Reading a Designed Interface on a DpnI Domain

A phenylalanine on a surface loop is the most distinctive residue of this site: a large, greasy ring with polar and charged neighbors. It belongs to the target, a bacterial DpnI domain-containing protein, and the binder is a minibinder of 68 residues. Every structure and every binding outcome here is a model's output; nothing has been measured.

Target sequence: MATERQQLGEWGEKLVLGACNCPSCKRTSTLKQLPNNFKCADLICDFCGYLAQVKSASVVDEKEMPKSILGAAWGPQSERMDAGIYFPLFVVLKRKSTNDWTIYFLPADLQTPEMFKARKPLSENARRAGWQGYLIDCNSVRDRFVQLQSSSKTF
Starting binder sequence: NRFARRFASMSFDELLELLATLSSKYQIKFSKLLARSNAQKGPSKSAAERLREFLAEIFENDPELRRR

The predicted pose of the binder on its target:
């Protein structure tokens, strides 16, 4: 049975598939989900092969980038960063009080290692299991996000 | 090569599942290959065609993978 966080992540990935063109080739309806056990990315363009990650967060105001968002697996994230590898990032914000949402995008070449920070495990069992989350410091790169789509126009 | 024929019968989803079982170095190498191709005016081949070619090459050239 999927947890609330897993359900939010799956919802956000499917939302990006339906709402966004491929950022690289600009084709419509070409983004698809990668297998759950794929270590590097969440989405691929089935035409040009563009790879991206999706992070989703439940927030008070979907029109305001939060200071940080949670990542789940620090080990793989840090391993990629040590290799100098960053993937384009979709950030999907869902308003807690409604179904309203906004999708932001951060190209890979605008990311820095300093924006990703390991979290201390919340319990001894999580530490012994080797499980560790991380934080994405959205505030440090705030001006680099581009809004792609939203559920409502707030003009 | 024999891997090219085998992979020709597999769907894109099946090819992605196969790549996902391999070492992360191959997943990363594939992503870099795609990024280079996209920077040069976009691809002339589909992602599926390029994934088949990539998988056939690494299966032919990696002793551990050749046995699979």
């Amino acid at each position: 049975m999927a947890t609330e966080r897993q359900q939010l992540g799956e919802w956000g990935e499917k939302l990006v598939l339906g709402a966004c063109n491929c950022p690289s080739c600009k084709r419509t309806s070409t983004l698809k989900q990668l297998p759950n056990n794929f270590k590097c990315a969440d989405l691929i363009c089935d035409f040009c092969g563009y790879l991206a990650q999706v992070k989703s967060a439940s927030v008070v105001d979907e029109k305001e980038m939060p200071k940080s968002i949670l990542g789940a697996a620090w080990g793989p994230q840090s391993e990629r960063m040590d290799a100098g590898i960053y993937f384009p990032l979709f950030v999907v914000l869902k308003r807690k009080s409604t179904n309203d949402w906004t999708i932001y995008f951060l190209p890979a070449d605008l990311q820095t290692p300093e924006m990703f920070k390991a979290r201390k495990p919340l319990s001894e069992n999580a530490r012994r299991a080797g499980w560790q989350g991380y934080l994405i410091d959205c505030n440090s790169v705030r001006d680099r996000f581009v809004q792609l789509q939203s559920s409502s126009k707030t003009f | 090569n024999r891997f090219a024929r085998r992979f020709a019968s597999m769907s894109f989803d099946e090819l992605l599942e196969l790549l996902a079982t391999l070492s992360s170095k191959y997943q990363i190498k594939f992503s870099k290959l795609l990024a280079r191709s996209n920077a040069q005016k976009g691809p002339s081949k589909s992602a599926a065609e390029r994934l088949r070619e990539f998988l056939a090459e690494i299966f032919e050239n990696d002793p551990e993978l050749r046995r699979r």

The ring is target F38. Around it lie loop residues P35, N37 and K39, strand residues K32, I44 and L51, and helix residues E79 and R80. The starting binder meets this surface mainly with its second and third helices. Binder L19 and A20 pack on F38, L16 packs on P35 and I44, and D13 forms a salt bridge with target K32. Each trial below is compared with the reference, meaning the best design so far. Try to answer each question before reading on.

1. Compared with the reference, does the version with F12->Q and K32->L show improved binding to the target? Prediction: no, binding declines, and the reference stays. In the reference, binder F12 on helix 2 packs on target K32, I44 and D46, while binder K32 on helix 3 packs on I85. The edited version has no reliable modelled placement, so its new contacts cannot be read. Glutamine offers less greasy surface than phenylalanine, which may contribute, but the two substitutions are not separated.

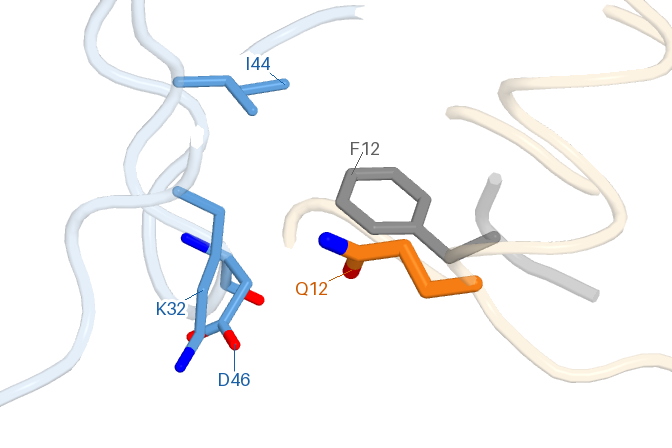
Close-up of F12->Q near target K32, I44 and D46, with the old side chain gray, the new one orange and target residues blue. Throughout, dashed lines are the polar contacts of just the one model drawn; some don't hold up in repeat predictions, and the text doesn't count them.

2. Could S31->E weaken the interaction with the target? Prediction: unlikely; it should strengthen it greatly, and this version becomes the reference. Binder S31, on helix 3, packs only on target F87. E31 packs on L51 and F87 and forms a salt bridge with R80. Nearby, binder I28 gains contact with R80, while A20 loses P35. The likely reason is charge: an acid now faces a basic arginine.

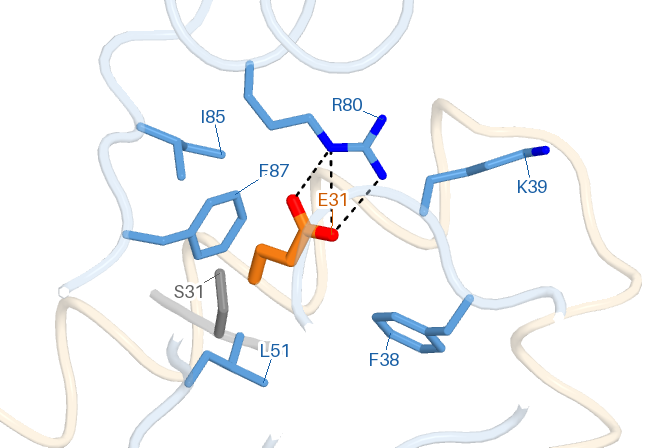
Close-up of S31->E with target F38, K39, L51, R80, I85 and F87.

3. Does predicted binding rise after L19->R and N38->S? Prediction: no, it stays flat, and the reference is kept. On helix 2, R19 still packs on target F38, as L19 does, but sits close to the like charge of R80. On helix 3, N38 makes only slight contacts with S24, C48, G49 and Y50; S38 packs on C48 and Y50, and its backbone hydrogen-bonds to target S24. Elsewhere, binder L16 gains F38 while A20 loses it. These gains and losses may roughly cancel.

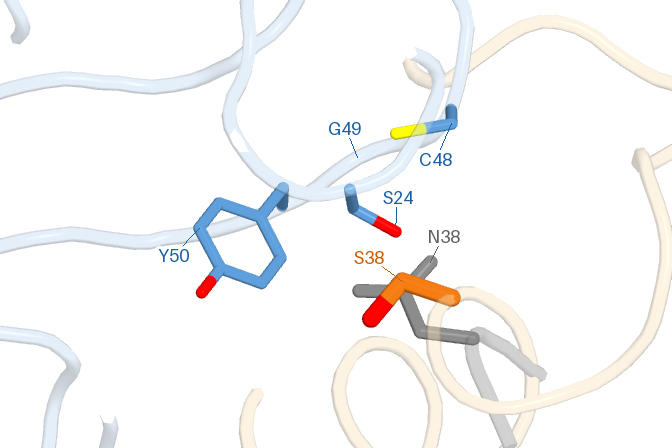
Close-up of N38->S with target S24, C48, G49 and Y50.

4. What happens to affinity for the target when E31->Y and N38->L are introduced into the binder? Prediction: affinity falls, and the reference stays. Y31 packs on target F38, A41, L51 and F87, and its side chain hydrogen-bonds to the backbone of K39, but the salt bridge from E31 to R80 is gone. L38 packs on C48 and Y50. Binder S24 also loses its hydrogen bond to E79. A neutral tyrosine probably cannot replace the charge pairing, though the effect of L38 is not isolated.

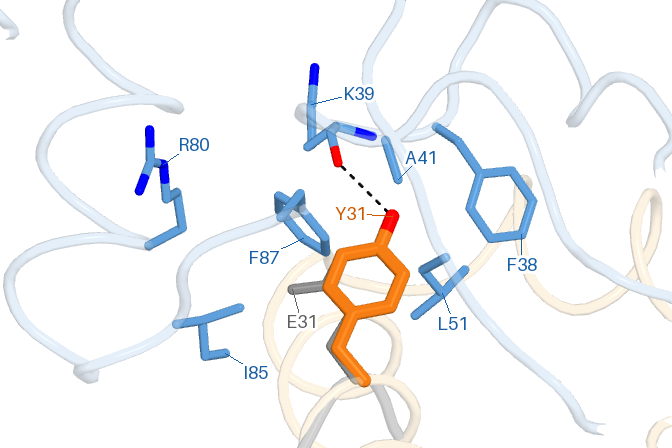
Close-up of E31->Y with target F38, K39, A41, L51, R80, I85 and F87.

5. Against the reference, is binding to the target improved in the version with E31->R and A47->H? Prediction: no, binding declines sharply, and the reference is unchanged. E31 holds the salt bridge with target R80, and A47, at the start of helix 4, shares a backbone-to-backbone hydrogen bond with target F47. With both substitutions, the model finds no dependable placement. Arginine at 31 would bring a positive charge towards R80, a plausible source of repulsion, but H47 may also contribute.

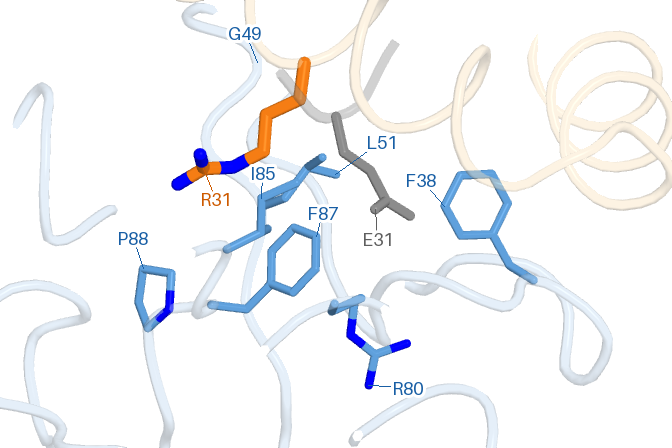
Close-up of E31->R with target F38, G49, L51, R80, I85, F87 and P88.

6. Could L34->M and A47->V weaken the interaction with the target? Prediction: unlikely; they should strengthen it, and this version becomes the reference. On helix 3, M34 packs on target G49 and L51, just as L34 does. On helix 4, V47 packs on D46, F47, C48 and G49, where A47 has only its backbone hydrogen bond with F47. Binder Q27 gains a hydrogen bond to R80 and F30 gains contact with I44, while R50 loses its bond to the backbone of C48. Valine's larger nonpolar surface may help, but the pair is not separated.

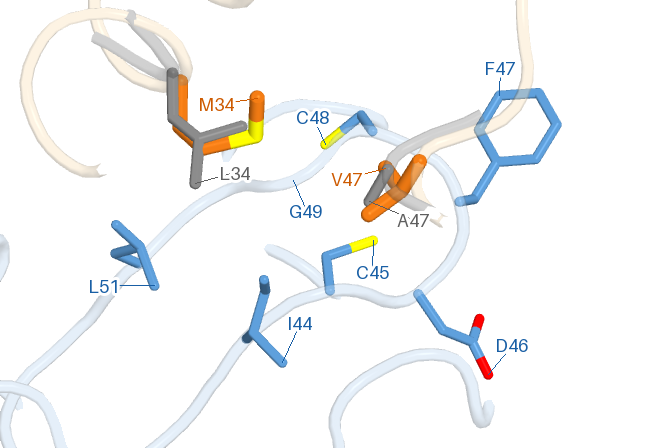
Close-up of A47->V and L34->M with target I44, C45, D46, F47, C48, G49 and L51.

7. Does predicted binding rise after S24->L? Prediction: no, it falls, and the reference stays. Binder S24, at the start of helix 3, hydrogen-bonds to target E79. L24 packs on K39 and P76 instead. Binder Q27 gains contact with F38, but binder K32 loses its hydrogen bond to the backbone of A83. The likely cost is polarity: leucine's side chain cannot hydrogen-bond to the glutamate.

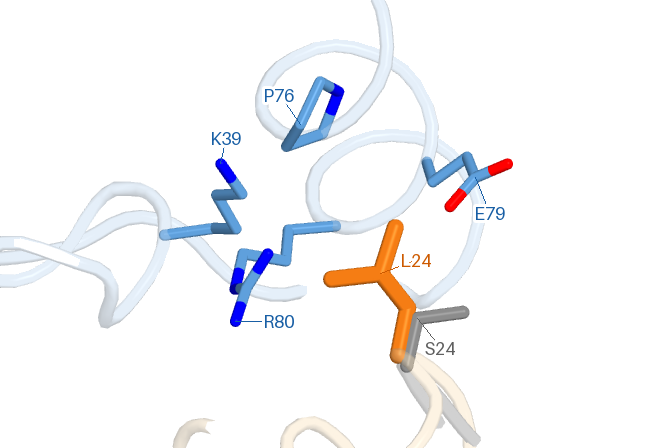
Close-up of S24->L with target K39, P76, E79 and R80.

8. What happens to affinity for the target when T21->D is introduced into the binder? Prediction: affinity holds steady, and the reference is kept. T21, near the end of helix 2, makes only slight contact with target N37, whereas D21 hydrogen-bonds to it. Binder R50 also regains its hydrogen bond to the backbone of C48. The contacts do not explain why these additions bring no predicted gain.

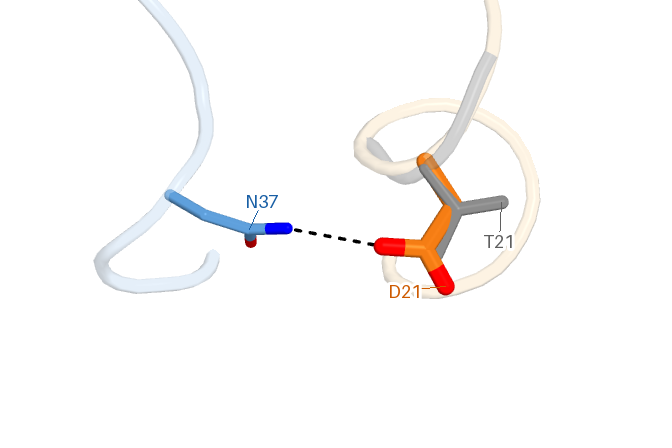
Close-up of T21->D with target N37.

9. Set beside the reference, does the A35->R version bind the target better? Prediction: no, binding is on a par, and the reference stays. A35, on helix 3, has no steady target contact. The side chain of R35 hydrogen-bonds to the backbone of target G84, and binder P43 gains packing on F47. Again, the added contacts leave the flat result unexplained.

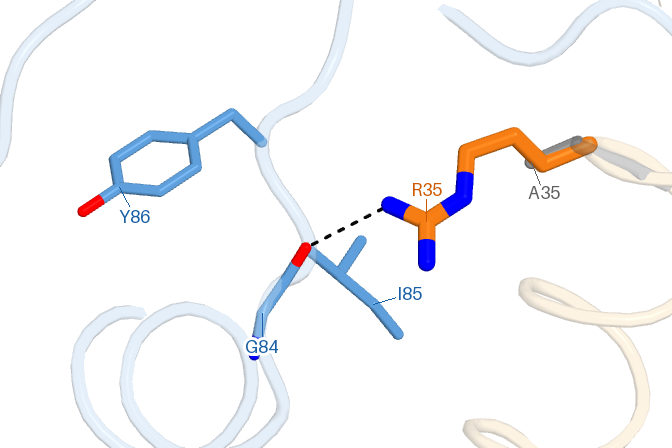
Close-up of A35->R with target G84, I85 and Y86.

10. Could E17->Q weaken the interaction with the target? Prediction: unlikely; it should stay similar, and the reference is unchanged. This helix 2 residue packs on target P35 before and after the substitution. Glutamine is close to glutamate in size but lacks its charge, so charge probably matters little against an uncharged proline.

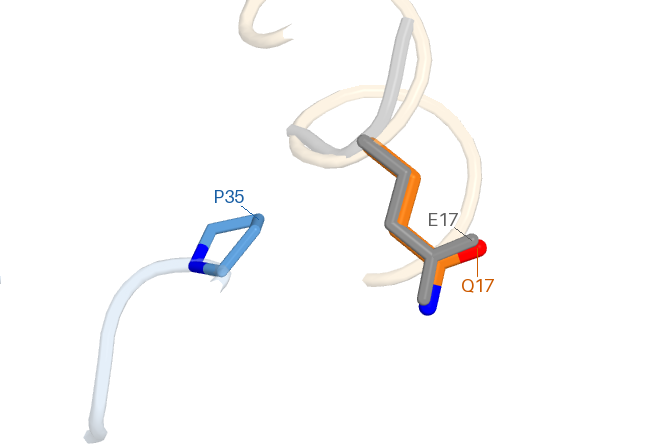
Close-up of E17->Q with target P35.

11. Does predicted binding rise after L16->I and L19->Y? Prediction: no, it falls, and the reference stays. On helix 2, L16 packs on target L34, P35 and I44; I16 packs on P35 and F38. Y19 keeps the contact L19 has with F38. Nearby, F12 loses K32 and D46, and D13 loses its salt bridge with target K32. That lost charge pairing may explain part of the decline, but neither substitution can be blamed alone.

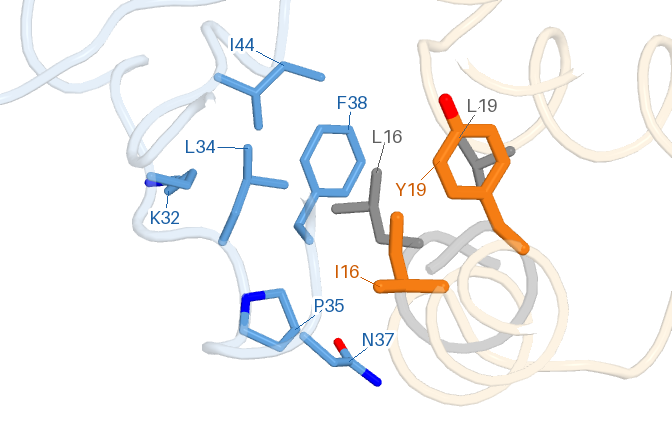
Close-up of L16->I and L19->Y with target K32, L34, P35, N37, F38 and I44.

12. What happens to affinity for the target when D13->Y and E31->F are introduced into the binder? Prediction: affinity falls steeply, and the reference is kept. Y13 packs on target P35 but gives up the salt bridge D13 has with K32. F31 packs on F38, A41, L51, I85 and F87 but gives up the one E31 has with R80. Binder Q27 also trades its hydrogen bond to R80 for one to the backbone of K39. Losing two acids that face basic residues probably outweighs the added aromatic packing; their shares are unknown.

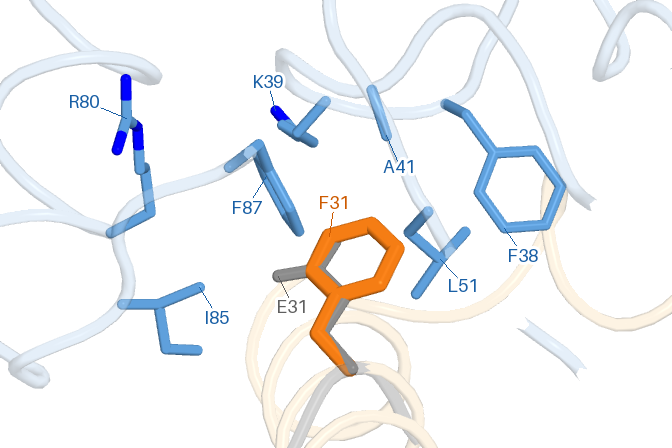
Close-up of E31->F with target F38, K39, A41, L51, R80, I85 and F87.

13. Is binding to the target improved over the reference when the binder carries K32->E and Q40->R? Prediction: no, binding declines, and the reference stays. On helix 3, the side chain of binder K32 hydrogen-bonds to the backbone of target A83 and packs on A83 and I85. E32 packs on I85 only. Neither Q40 nor R40 has a steady target contact. Glutamate is shorter than lysine, which may limit its reach, though the paired substitution leaves some doubt.

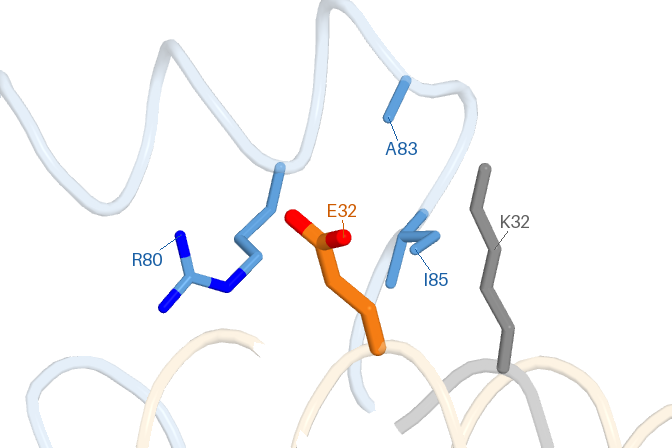
Close-up of K32->E with target R80, A83 and I85.

14. Could I28->D weaken the interaction with the target? Prediction: unlikely; it should stay similar, and the reference is unchanged. I28, on helix 3, packs on target E79, R80 and I85. D28 packs on K39 and R80 and forms salt bridges with both. Meanwhile, binder F12 loses contact with target K32, and E17 loses P35. The new charge pairs may be offset by lost nonpolar packing.

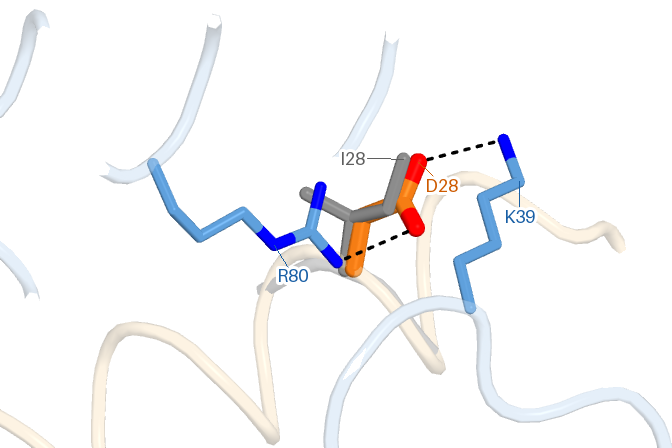
Close-up of I28->D with target K39 and R80, the old binder laid onto the new pose.

15. Does predicted binding rise after A20->G and P43->R? Prediction: no, it stays flat, and the reference stays. A20, on helix 2, packs on target P35, N37 and F38, while G20 makes only slight contact with N37 and F38. In the loop before helix 4, P43 has no steady contact and R43 only a slight one with C48. Binder L16 gains packing on F38, which may compensate for the smaller glycine.

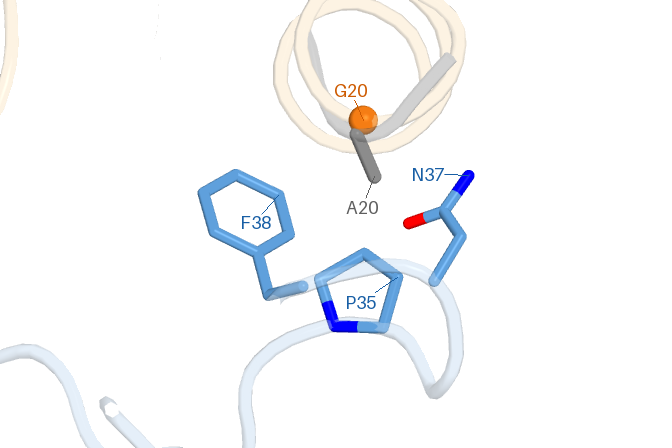
Close-up of A20->G with target P35, N37 and F38.

16. What happens to affinity for the target when A20->M and Q27->Y are introduced into the binder? Prediction: affinity falls steeply, and the reference is kept. M20 keeps target P35 and N37 but loses F38. On helix 3, Q27 hydrogen-bonds to R80, whereas Y27 hydrogen-bonds to and packs on N37. Binder S24 loses its bond to E79, and I28 loses I85. Both new side chains are bulkier, so crowding is a plausible cause, but the trial cannot say which matters more.

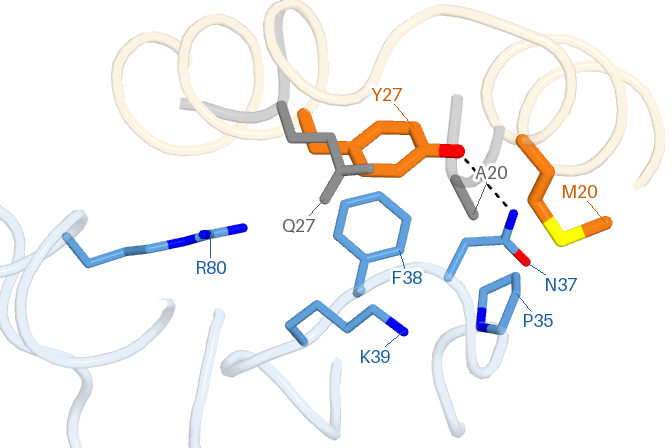
Close-up of A20->M and Q27->Y with target P35, N37, F38, K39 and R80.

17. Next to the reference, does the version with L19->Q and R50->F bind the target better? Prediction: no, binding is on a par, and the reference stays. Q19 packs on target F38, as L19 does. On helix 4, R50 makes slight contacts with F47, C48 and G49, and F50 has no steady contact. Binder L16 gains F38. Glutamine is probably long enough to cover the ring despite its polarity.

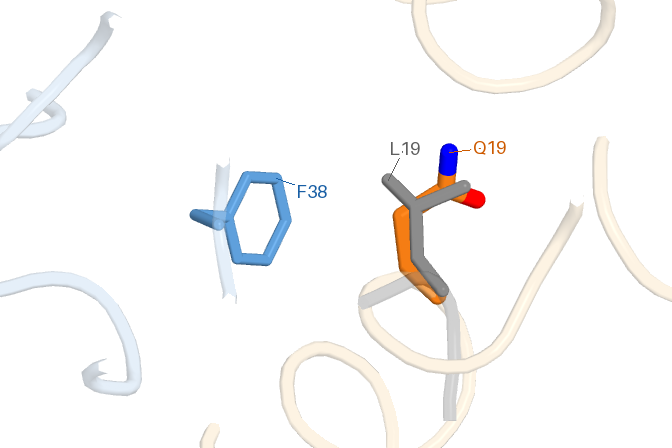
Close-up of L19->Q with target F38.

18. Could E31->I weaken the interaction with the target? Prediction: yes, it likely weakens it greatly, and the reference is unchanged. I31 packs on target F38, C40, L51, I85 and F87, but the salt bridge to R80 disappears. Binder Q27 and I28 also lose their contacts with R80, and M34 loses G49. With no second substitution here, the result points to position 31 itself: nonpolar packing apparently does not make up for the missing negative charge.

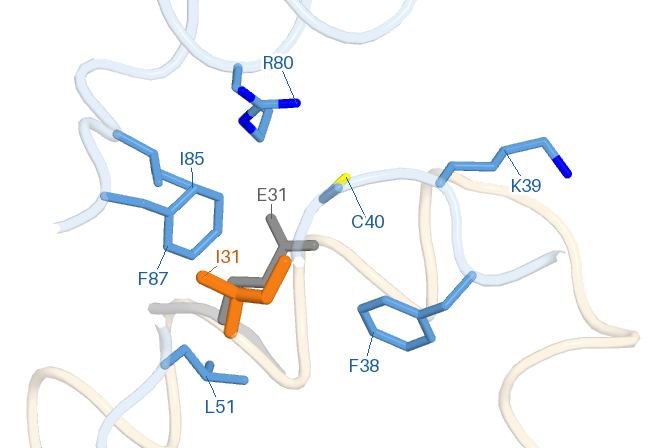
Close-up of E31->I with target F38, K39, C40, L51, R80, I85 and F87.

19. Does predicted binding rise after F12->H and A20->V? Prediction: no, it falls, and the reference stays. H12 makes only slight contact with target I44, where F12 packs on K32, I44 and D46. V20 keeps N37 and F38 but loses P35. Binder D13 loses its salt bridge with K32, and Q27 loses its bond to R80. Histidine's smaller, more polar ring may pack less well, but V20 could share the cost.

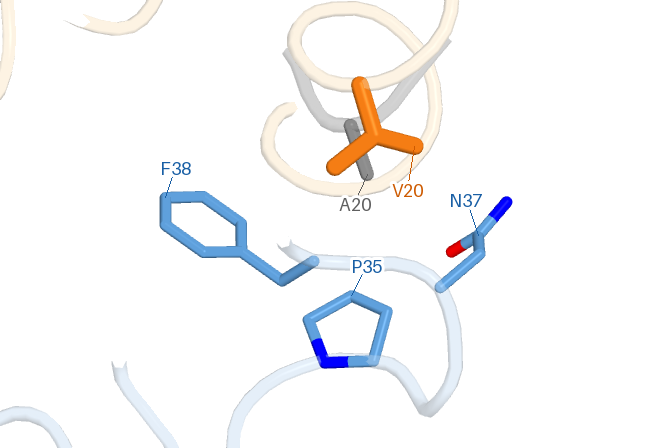
Close-up of A20->V with target P35, N37 and F38.

The overall best design is therefore the version from trial 6, with S31->E, L34->M and A47->V. It is predicted to bind far better than the starting design.

Final binder sequence: NRFARRFASMSFDELLELLATLSSKYQIKFEKLMARSNAQKGPSKSVAERLREFLAEIFENDPELRRR

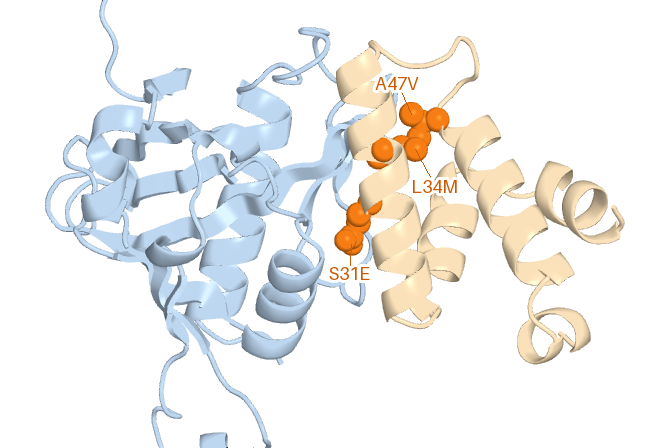
The whole final complex, target pale blue and binder pale orange, with the side chains that differ from the start as orange spheres.

What does this target want from a binder? The predictions favor, above all, an acid at binder position 31, facing target R80. Glutamate far outranks serine there, and isoleucine alone costs a great deal. Tyrosine, phenylalanine and arginine also rank lower, though each comes with a second substitution.

On helix 2, the predictions favor phenylalanine at 12, over target K32 and I44, and an acid at 13 to pair with that lysine; the evidence comes from paired substitutions. Position 20 seems to want a small residue: glycine is tolerated, while the versions with valine or methionine do worse. Position 19 needs to cover F38 but accepts leucine, glutamine or arginine; tyrosine is tested only alongside a change at 16.

On helix 3, serine at 24 suits target E79, and leucine does not. Lysine at 32 looks useful beside A83 and I85, again from paired trials. Methionine at 34 and valine at 47 arrive together, so their shared benefit cannot be divided. Positions 17, 21, 28 and 35 tolerate the single substitutions tried.

The predictions advise against giving up the acid facing R80 for extra greasy contact, and against bulk at position 20. They also show that a new hydrogen bond or salt bridge does not, by itself, promise stronger predicted binding.